Engineer: An isoleucine on one of the target's helices stands out, with much of the nanobody's CDR2 gathered around it. The target is a hemerythrin-like domain-containing protein from Acidobacteriota.

Target sequence: MEFVEWTEKYTVGNPLIDAYHHIFFQMVTEFRRAMAEEQPPPMEDRIEFLVDYTLMHFDSEERWMAKVGYPDLEAHKEVHQNFRERMKELQRRYKHEPGSVTAEEVLYLVQDWFGHHILGTDMEFKGYGNPG

Starting nanobody: QVQLQESGGGLVQPGGSLRLSCAASGDFSSIKLVGWYRQAPGHQRELVAVKIGRYLEYYTESVKGRFTISRDNARKMVYLQMNSLKPEDTAVYYCNAESFSRGGDYSSSYEYWGQGTQVTVSS

Here is the predicted structure of the unmutated complex.
Amino acid sequence: MEFVEWTEKYTVGNPLIDAYHHIFFQMVTEFRRAMAEEQPPPMEDRIEFLVDYTLMHFDSEERWMAKVGYPDLEAHKEVHQNFRERMKELQRRYKHEPGSVTAEEVLYLVQDWFGHHILGTDMEFKGYGNPG
Amino acid sequence: QVQLQESGGGLVQPGGSLRLSCAASGDFSSIKLVGWYRQAPGHQRELVAVKIGRYLEYYTESVKGRFTISRDNARKMVYLQMNSLKPEDTAVYYCNAESFSRGGDYSSSYEYWGQGTQVTVSS
Repeated sequence: MEFVEWTEKYTVGNPLIDAYHHIFFQMVTEFRRAMAEEQPPPMEDRIEFLVDYTLMHFDSEERWMAKVGYPDLEAHKEVHQNFRERMKELQRRYKHEPGSVTAEEVLYLVQDWFGHHILGTDMEFKGYGNPG
Repeated sequence: QVQLQESGGGLVQPGGSLRLSCAASGDFSSIKLVGWYRQAPGHQRELVAVKIGRYLEYYTESVKGRFTISRDNARKMVYLQMNSLKPEDTAVYYCNAESFSRGGDYSSSYEYWGQGTQVTVSS
């Protein structure tokens, strides 16, 4: 999978959610850069940070959807929950058997899934709750 | 439980500088993300800068290279140093923080906002 940088096509129109999406892409960029260094930082710290950040982002997004009364909130929560479980499993696997998890696998899982989520599921609420 | 209080806004000439401060009270140690947003009259609130732990600082393109976000955990402060200010930087600036904790299989995050401080850049 090729590396992707933030562009305006990922904008859903909610400033807070767009901020989280911006930060997520920059986080992926920084992870890729760090892993290419001559002495890369320990991967366990990066995985823990990525998991925490993903969970924080999903909670913030769900709070916003609840606040504005988004009708498909529960379906969106299920999509988030499936990925939460995958991220927690990745973290457990790394802790139990670190050699079974590569930086490329982590990048592929997160970048591919999250890009698809933004362009698909999150775009369904683009423009919702705008002032009338 | 975190409360945020901004200060340091004011009137400044183009090319000038201001340093915004945000004092946190309560459980600052639970804060994982700090940030600054701004809202000009007739515009939506927009992201200016965020800082997440030790790894990431992000700046919106229009302020990149001019603004610096920082965090002082000992003093429970968040700062925004604004240099080379332009009239288009005129807005109400809001301090933002997000806490996060995990307890076993449960996680929770909470979002906190300050009341805002006015920055006006005019000749």

How do they meet?

Analyst: That is the target's I23, numbering each chain sequentially rather than by an antibody scheme. The binder's V50, I52, L56 and Y58 surround it, while CDR3 covers the target's L55 and M56 and pairs charges with its D52 and R63. All structures and outcomes here are computed, not measured, and may be mistaken.

Engineer: Each variant changes the parent, our best binder so far. How should I52P, Y58F and S109A together rank against it?

Analyst: Below it, as predicted. Proline gives up the target's I23 and only grazes F49. Phenylalanine and alanine lack the hydroxyls that bonded to the target's H22 and R63, and the binder shifts. Any of these losses could contribute.

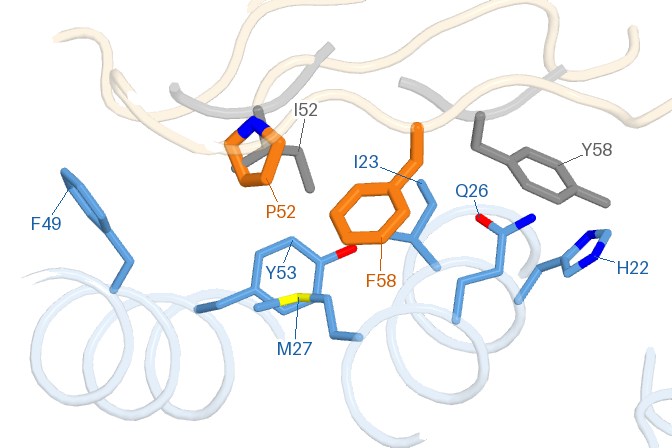
Y58F and I52P near the target's H22, I23 and F49, with old side chains gray, new ones orange and target residues blue. Here and below, any dashes link polar atoms that lie close in one sampled model; the text follows the consensus of the predictions, so the two can differ.

Engineer: What would you expect from E98L, F100R and S109N?

Analyst: Expect roughly unchanged binding. Leucine trades polar links to the target's Y20 and R63 for contact with M56, and asparagine loses the bond to R63. R100 gives up hydrophobic packing but takes over the binder R102's salt bridge to the target's D52. The exchanges seem to balance.

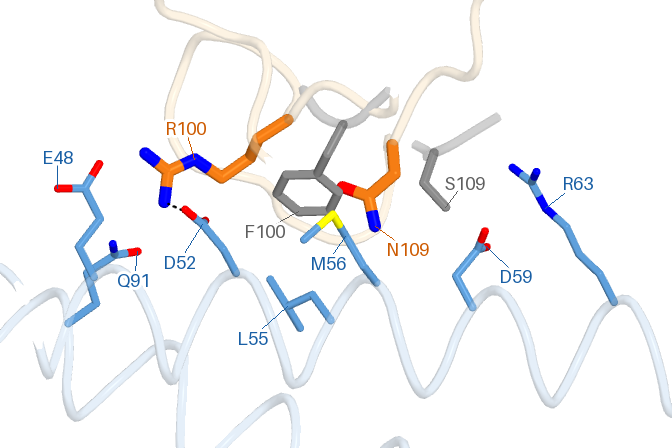
F100R and S109N beside the target's D52, L55, M56 and R63.

Engineer: How do L33Y and Y55S affect affinity?

Analyst: Predicted affinity decreases. Y33 keeps the target's Y20 and adds M56, while S55 loses a faint contact with its D45 and R46. Neighboring CDR2 residues lose links to the target's H22, I23 and Q26, so the added bulk or the missing ring may unsettle that loop.

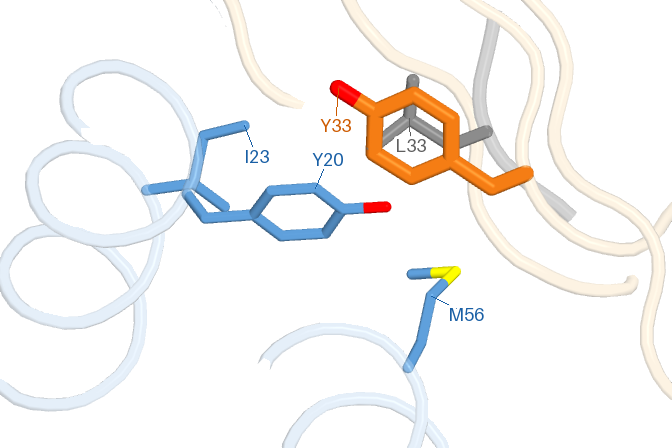
L33Y with the target's Y20, I23 and M56.

Engineer: Do E98K and Y110E raise, lower or preserve binding?

Analyst: They are predicted to preserve it. Reversing the charge at 98 removes links to the target's Y20 and R63, but the binder's K32 gains a salt bridge to the target's E48, perhaps compensating. Neither residue at 110 holds the target.

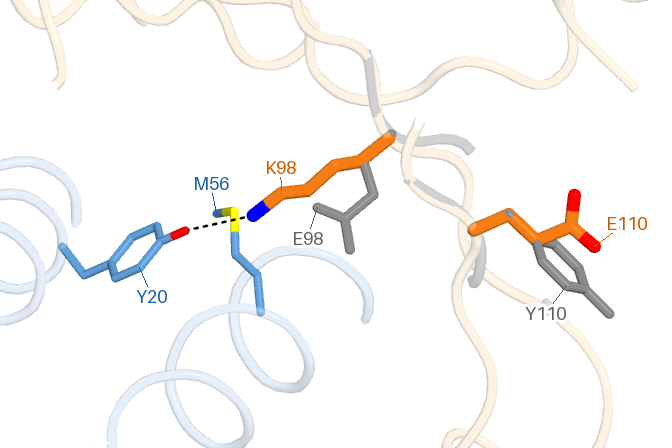
E98K and Y110E with the target's Y20 and M56, the old binder overlaid on the new pose.

Engineer: Where does the variant with F100Y and Y110L rank?

Analyst: Level with the parent in the prediction. Tyrosine keeps the ring against the target's L55 and M56 and adds a hydrogen bond to D52, with no evident benefit. Position 110 stays uninvolved.

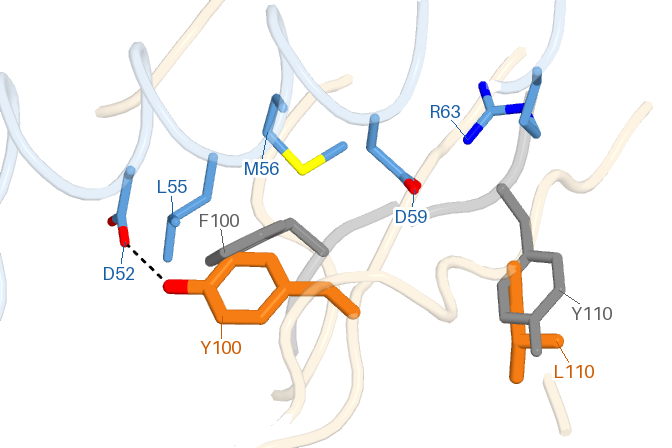
F100Y and Y110L with the target's D52, L55 and M56.

Engineer: What should I expect from L56V, S107T and Y110K?

Analyst: Expect about the same binding. Valine keeps the target's I23 and exchanges M27 for F49, so a shorter hydrophobic side chain apparently serves. T107 is as peripheral as the serine was, and K110 finds no partner.

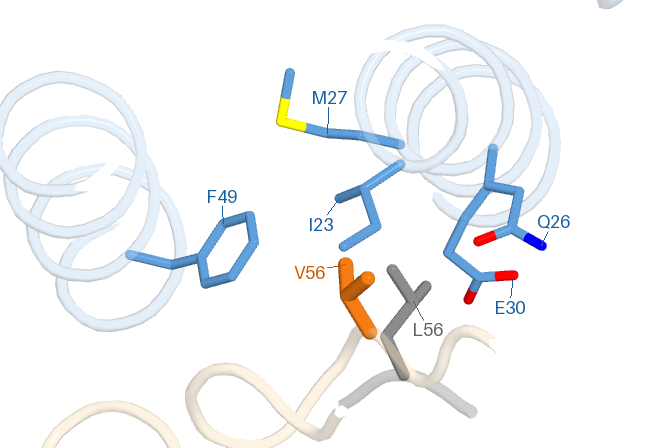
L56V near the target's I23, M27 and F49.

Engineer: What is the effect of I52V, Y58R and S109T?

Analyst: Predicted affinity falls sharply. No reliable arrangement of the complex emerges, so new contacts cannot be read. Shortening I52 and replacing the Y58 ring with a charge might strip the cover from the target's I23, but that is inference.

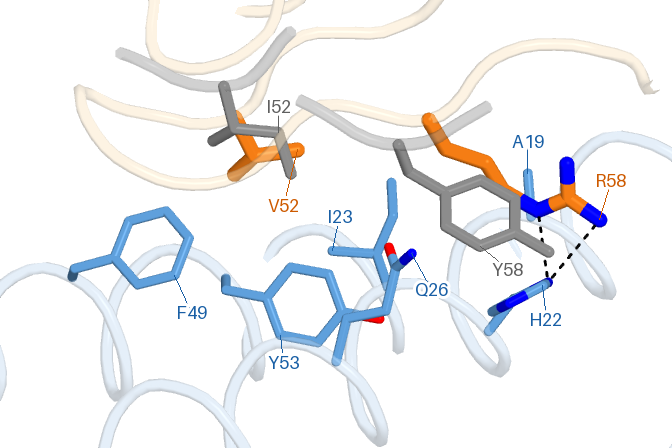
Y58R and I52V with the target's H22, I23 and F49.

Engineer: Which way do V50G, F100L and S109N move binding?

Analyst: They preserve it, as modelled. Glycine loses the target's I23 and asparagine loses R63, while leucine covers its L55 and M56 as phenylalanine did. The binder resettles, its Y55 reaching the target's P41 and its S101 bonding to D59, which may offset the losses.

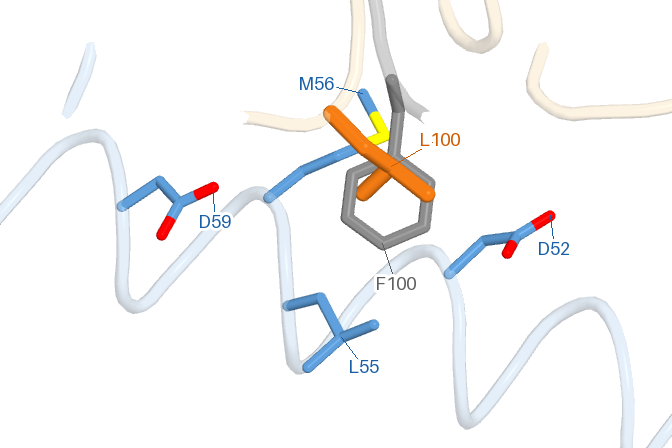
F100L beside the target's L55 and M56.

Engineer: How does the variant with Y55W and E98K rank?

Analyst: Above the parent in predicted binding, so both changes carry forward. Where tyrosine only brushed the target, the larger tryptophan lies against its F31, P41 and R46. K98 swaps the target's Y20 and R63 for a salt bridge to D59 and a hydrogen bond to S60. E98K appeared earlier without a gain, which hints at tryptophan but does not isolate it.

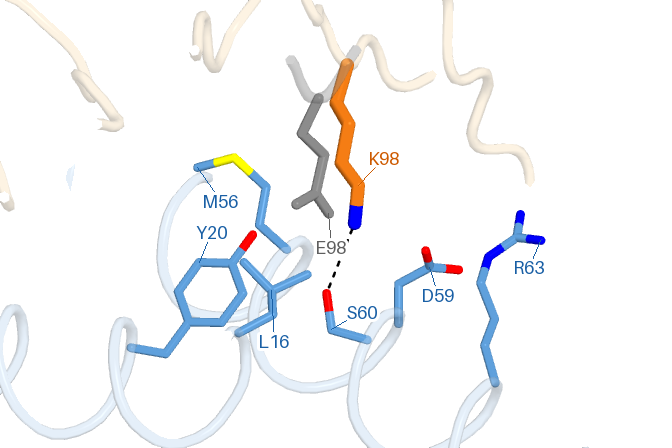
E98K among the target's Y20, D59, S60 and R63.

Engineer: What would you expect from W55F and S109T on this parent?

Analyst: Expect little difference, so the parent stays. Phenylalanine loses the tryptophan's contacts, but threonine keeps bonds to the target's D59 and R63 and adds packing with M56. Either that compensates, or the tryptophan matters less than its contacts suggest.

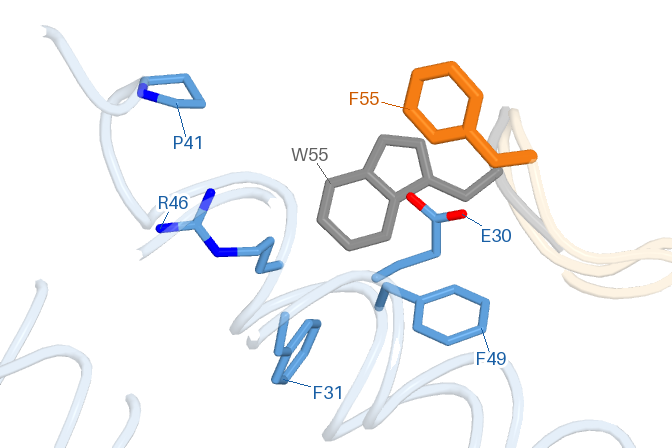
W55F near the target's F31, P41 and R46.

Engineer: What do L56V and R102K do to affinity?

Analyst: Nothing discernible is predicted. Valine retains the target's M27 and F49, exchanging Q26 for I23. Lysine keeps the positive charge but loses arginine's salt bridge to the target's E48, which therefore looks dispensable here.

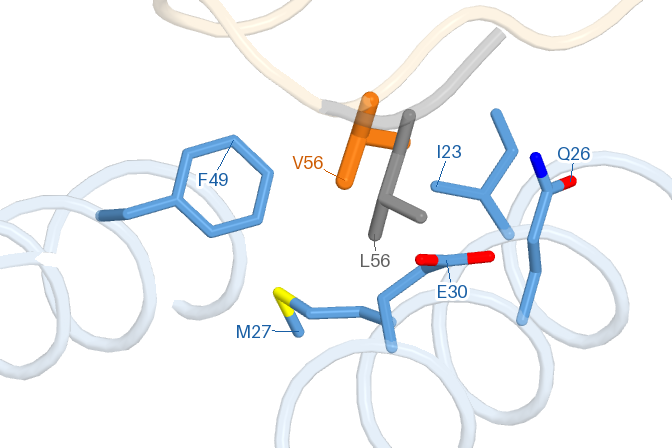
L56V with the target's I23, Q26, M27 and F49.

Engineer: Do K32Y and L56F raise, lower or preserve binding?

Analyst: They lower it, by prediction. Tyrosine reaches the target's M56 but cannot keep lysine's salt bridge to E48. F56 touches more than leucine did, adding the target's I23 and E30, yet the binder's W55 leaves F31 and P41 for F49. The bigger ring may crowd its neighbor.

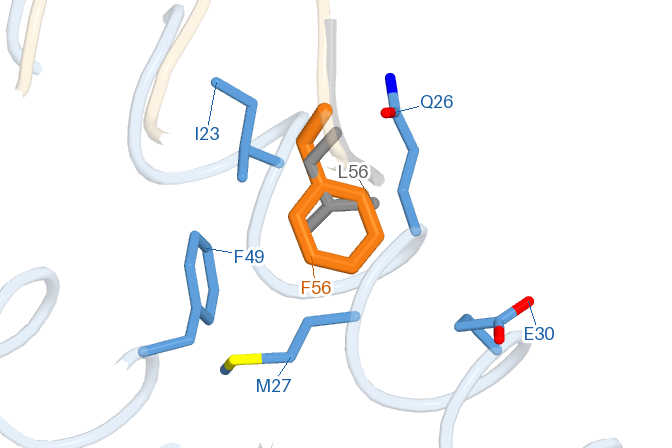
L56F among the target's I23, M27, E30 and F49.

Engineer: Where do L33M, Y106G and S109T place the binder?

Analyst: Above the parent as computed, and all are kept. Flexible methionine moves from the target's Y20 and M56 to Y53. Glycine gives up the target's L55, and threonine trades bonds to its D59 and R63 for contact with M56. The binder repositions, bringing its K32 against the target's F49 and its framework Y37 into a hydrogen bond with Y20. The fit may improve overall, but no single change can be credited.

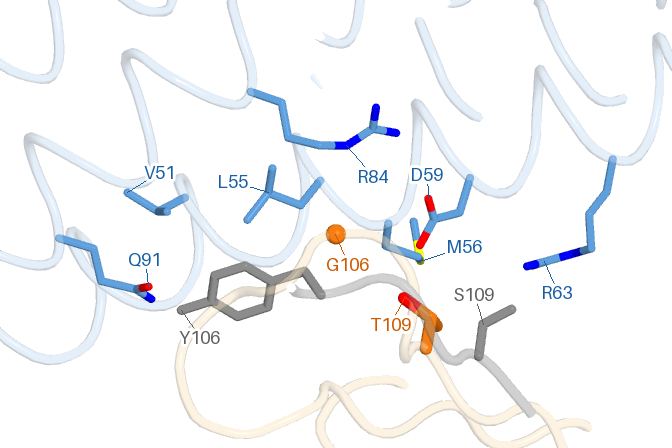
Y106G and S109T near the target's L55, M56, D59 and R63.

Engineer: What would you expect from E57R and Y58T?

Analyst: Expect much weaker binding. Position 57 only skims the target's Q26 either way. Tyrosine spanned its A19, H22 and I23, whereas little threonine reaches only I23. The binder moves, and its M33 leaves the target's Y53. The lost ring is a plausible cause, though the charge reversal may contribute.

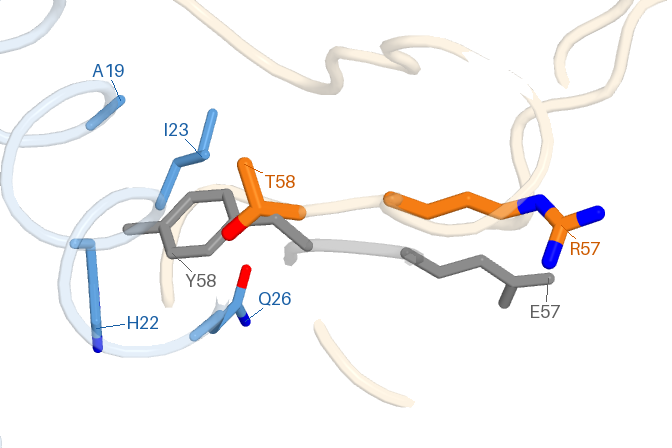
Y58T and E57R beside the target's A19, H22, I23 and Q26.

Engineer: How do R54D and G103S affect affinity?

Analyst: Predicted affinity increases greatly, making this the parent. Neither residue at 54 holds the target, and serine loses glycine's slight touch on its Q91. Elsewhere, the binder's W55 gains the target's D45, and its R102 forms a salt bridge with E48. Altered loop shape or charge could be responsible, but direct contacts do not explain so large a gain.

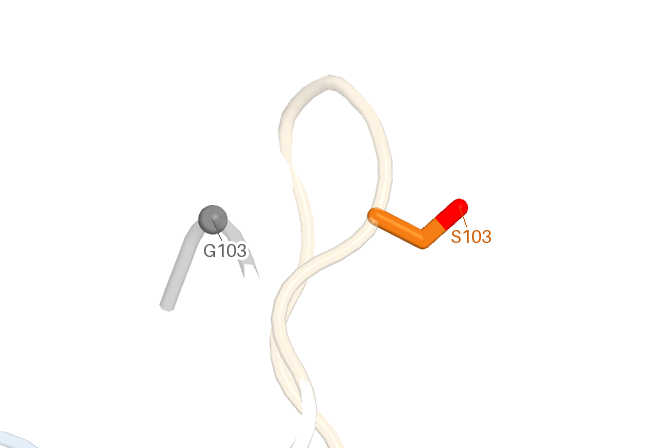
G103S, with the old binder overlaid on the new pose and no target residue near enough to draw.

Engineer: Which way do I52P, L56T and E57D move binding?

Analyst: They lower it in the model. Proline keeps the target's F49 but loses M27. Threonine replaces leucine's packing against the target's Q26 and M27 with hydrogen bonds to Q26 and E30, and D57 adds a backbone bond to Q26. These bonds seem a poor exchange for hydrophobic cover.

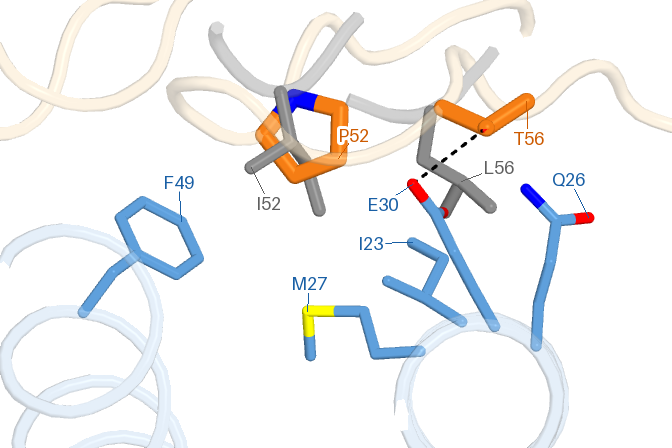
L56T and I52P with the target's Q26, M27, E30 and F49.

Engineer: How does the variant with W55V, L56R and F100T rank?

Analyst: Far below the parent in predicted binding. Valine loses tryptophan's spread across the target's F31, D45, R46 and F49. R56 gains a salt bridge to the target's E30 but leaves M27, while T100 bonds to its D52 but leaves F49. The binder shifts, and the new polar links apparently cannot replace the lost packing.

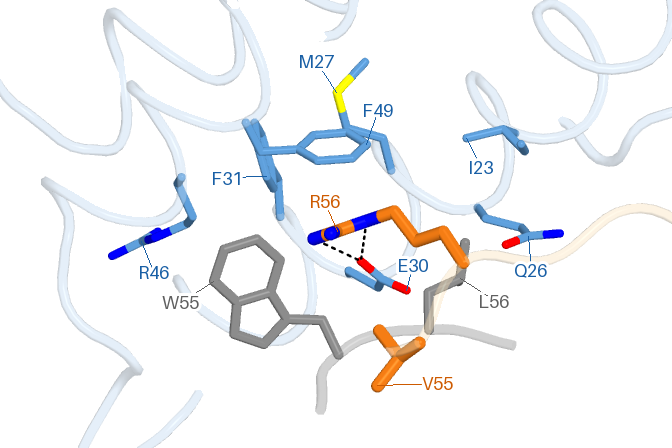
L56R and W55V near the target's M27, E30, F31, R46 and F49.

Engineer: What would you expect from W55E and Y58E?

Analyst: Expect far weaker binding. E55 loses all the tryptophan's contacts. E58 still reaches the target's A19, H22 and I23, even bonding to H22, but puts a charge against partly nonpolar surface. The binder moves, its K32 and M33 leaving the target's F49. Losing either ring could contribute.

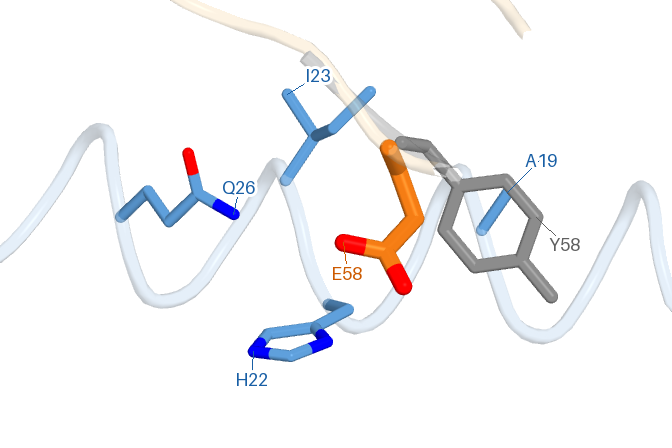
Y58E with the target's A19, H22 and I23, the old binder overlaid on the new pose.

Engineer: Which design is best overall?

Analyst: The one carrying L33M, R54D, Y55W, E98K, G103S, Y106G and S109T. It is predicted to bind far better than the start, with a confidently modelled interface.

Final sequence: QVQLQESGGGLVQPGGSLRLSCAASGDFSSIKMVGWYRQAPGHQRELVAVKIGDWLEYYTESVKGRFTISRDNARKMVYLQMNSLKPEDTAVYYCNAKSFSRSGDGSSTYEYWGQGTQVTVSS

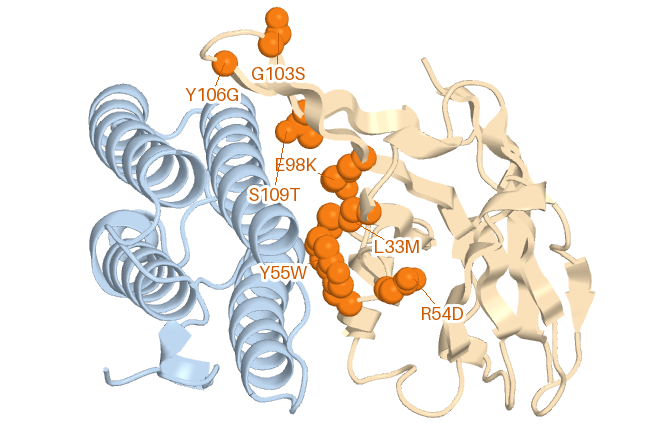
The final complex, target pale blue and binder pale orange, with side chains that differ from the start as orange spheres.

Engineer: What does this target want from a binder?

Analyst: The predictions favor hydrophobic cover across the target's I23, M27, F49 and Y53, supplied by the binder's I52, L56 and M33, with aromatic rings at the edges. The binder's Y58 spans the target's A19 to Q26, and its W55 lies between F31 and R46, though a variant with phenylalanine at 55 holds level. Position 56 suits leucine or valine. The binder's F100 covers the target's F49 and M56, and its R102 pairs with E48 and D52, but both tolerated replacement in earlier parents, as did position 110. The D54 and S103 pair is favored without direct contact.

The predictions disfavor variants that replace I52 or Y58, put small or charged residues at 55, or make 56 bulky or polar. Because changes come in groups, these assignments are inferences, but trading CDR2 packing for extra polar bonds repeatedly weakens predicted binding.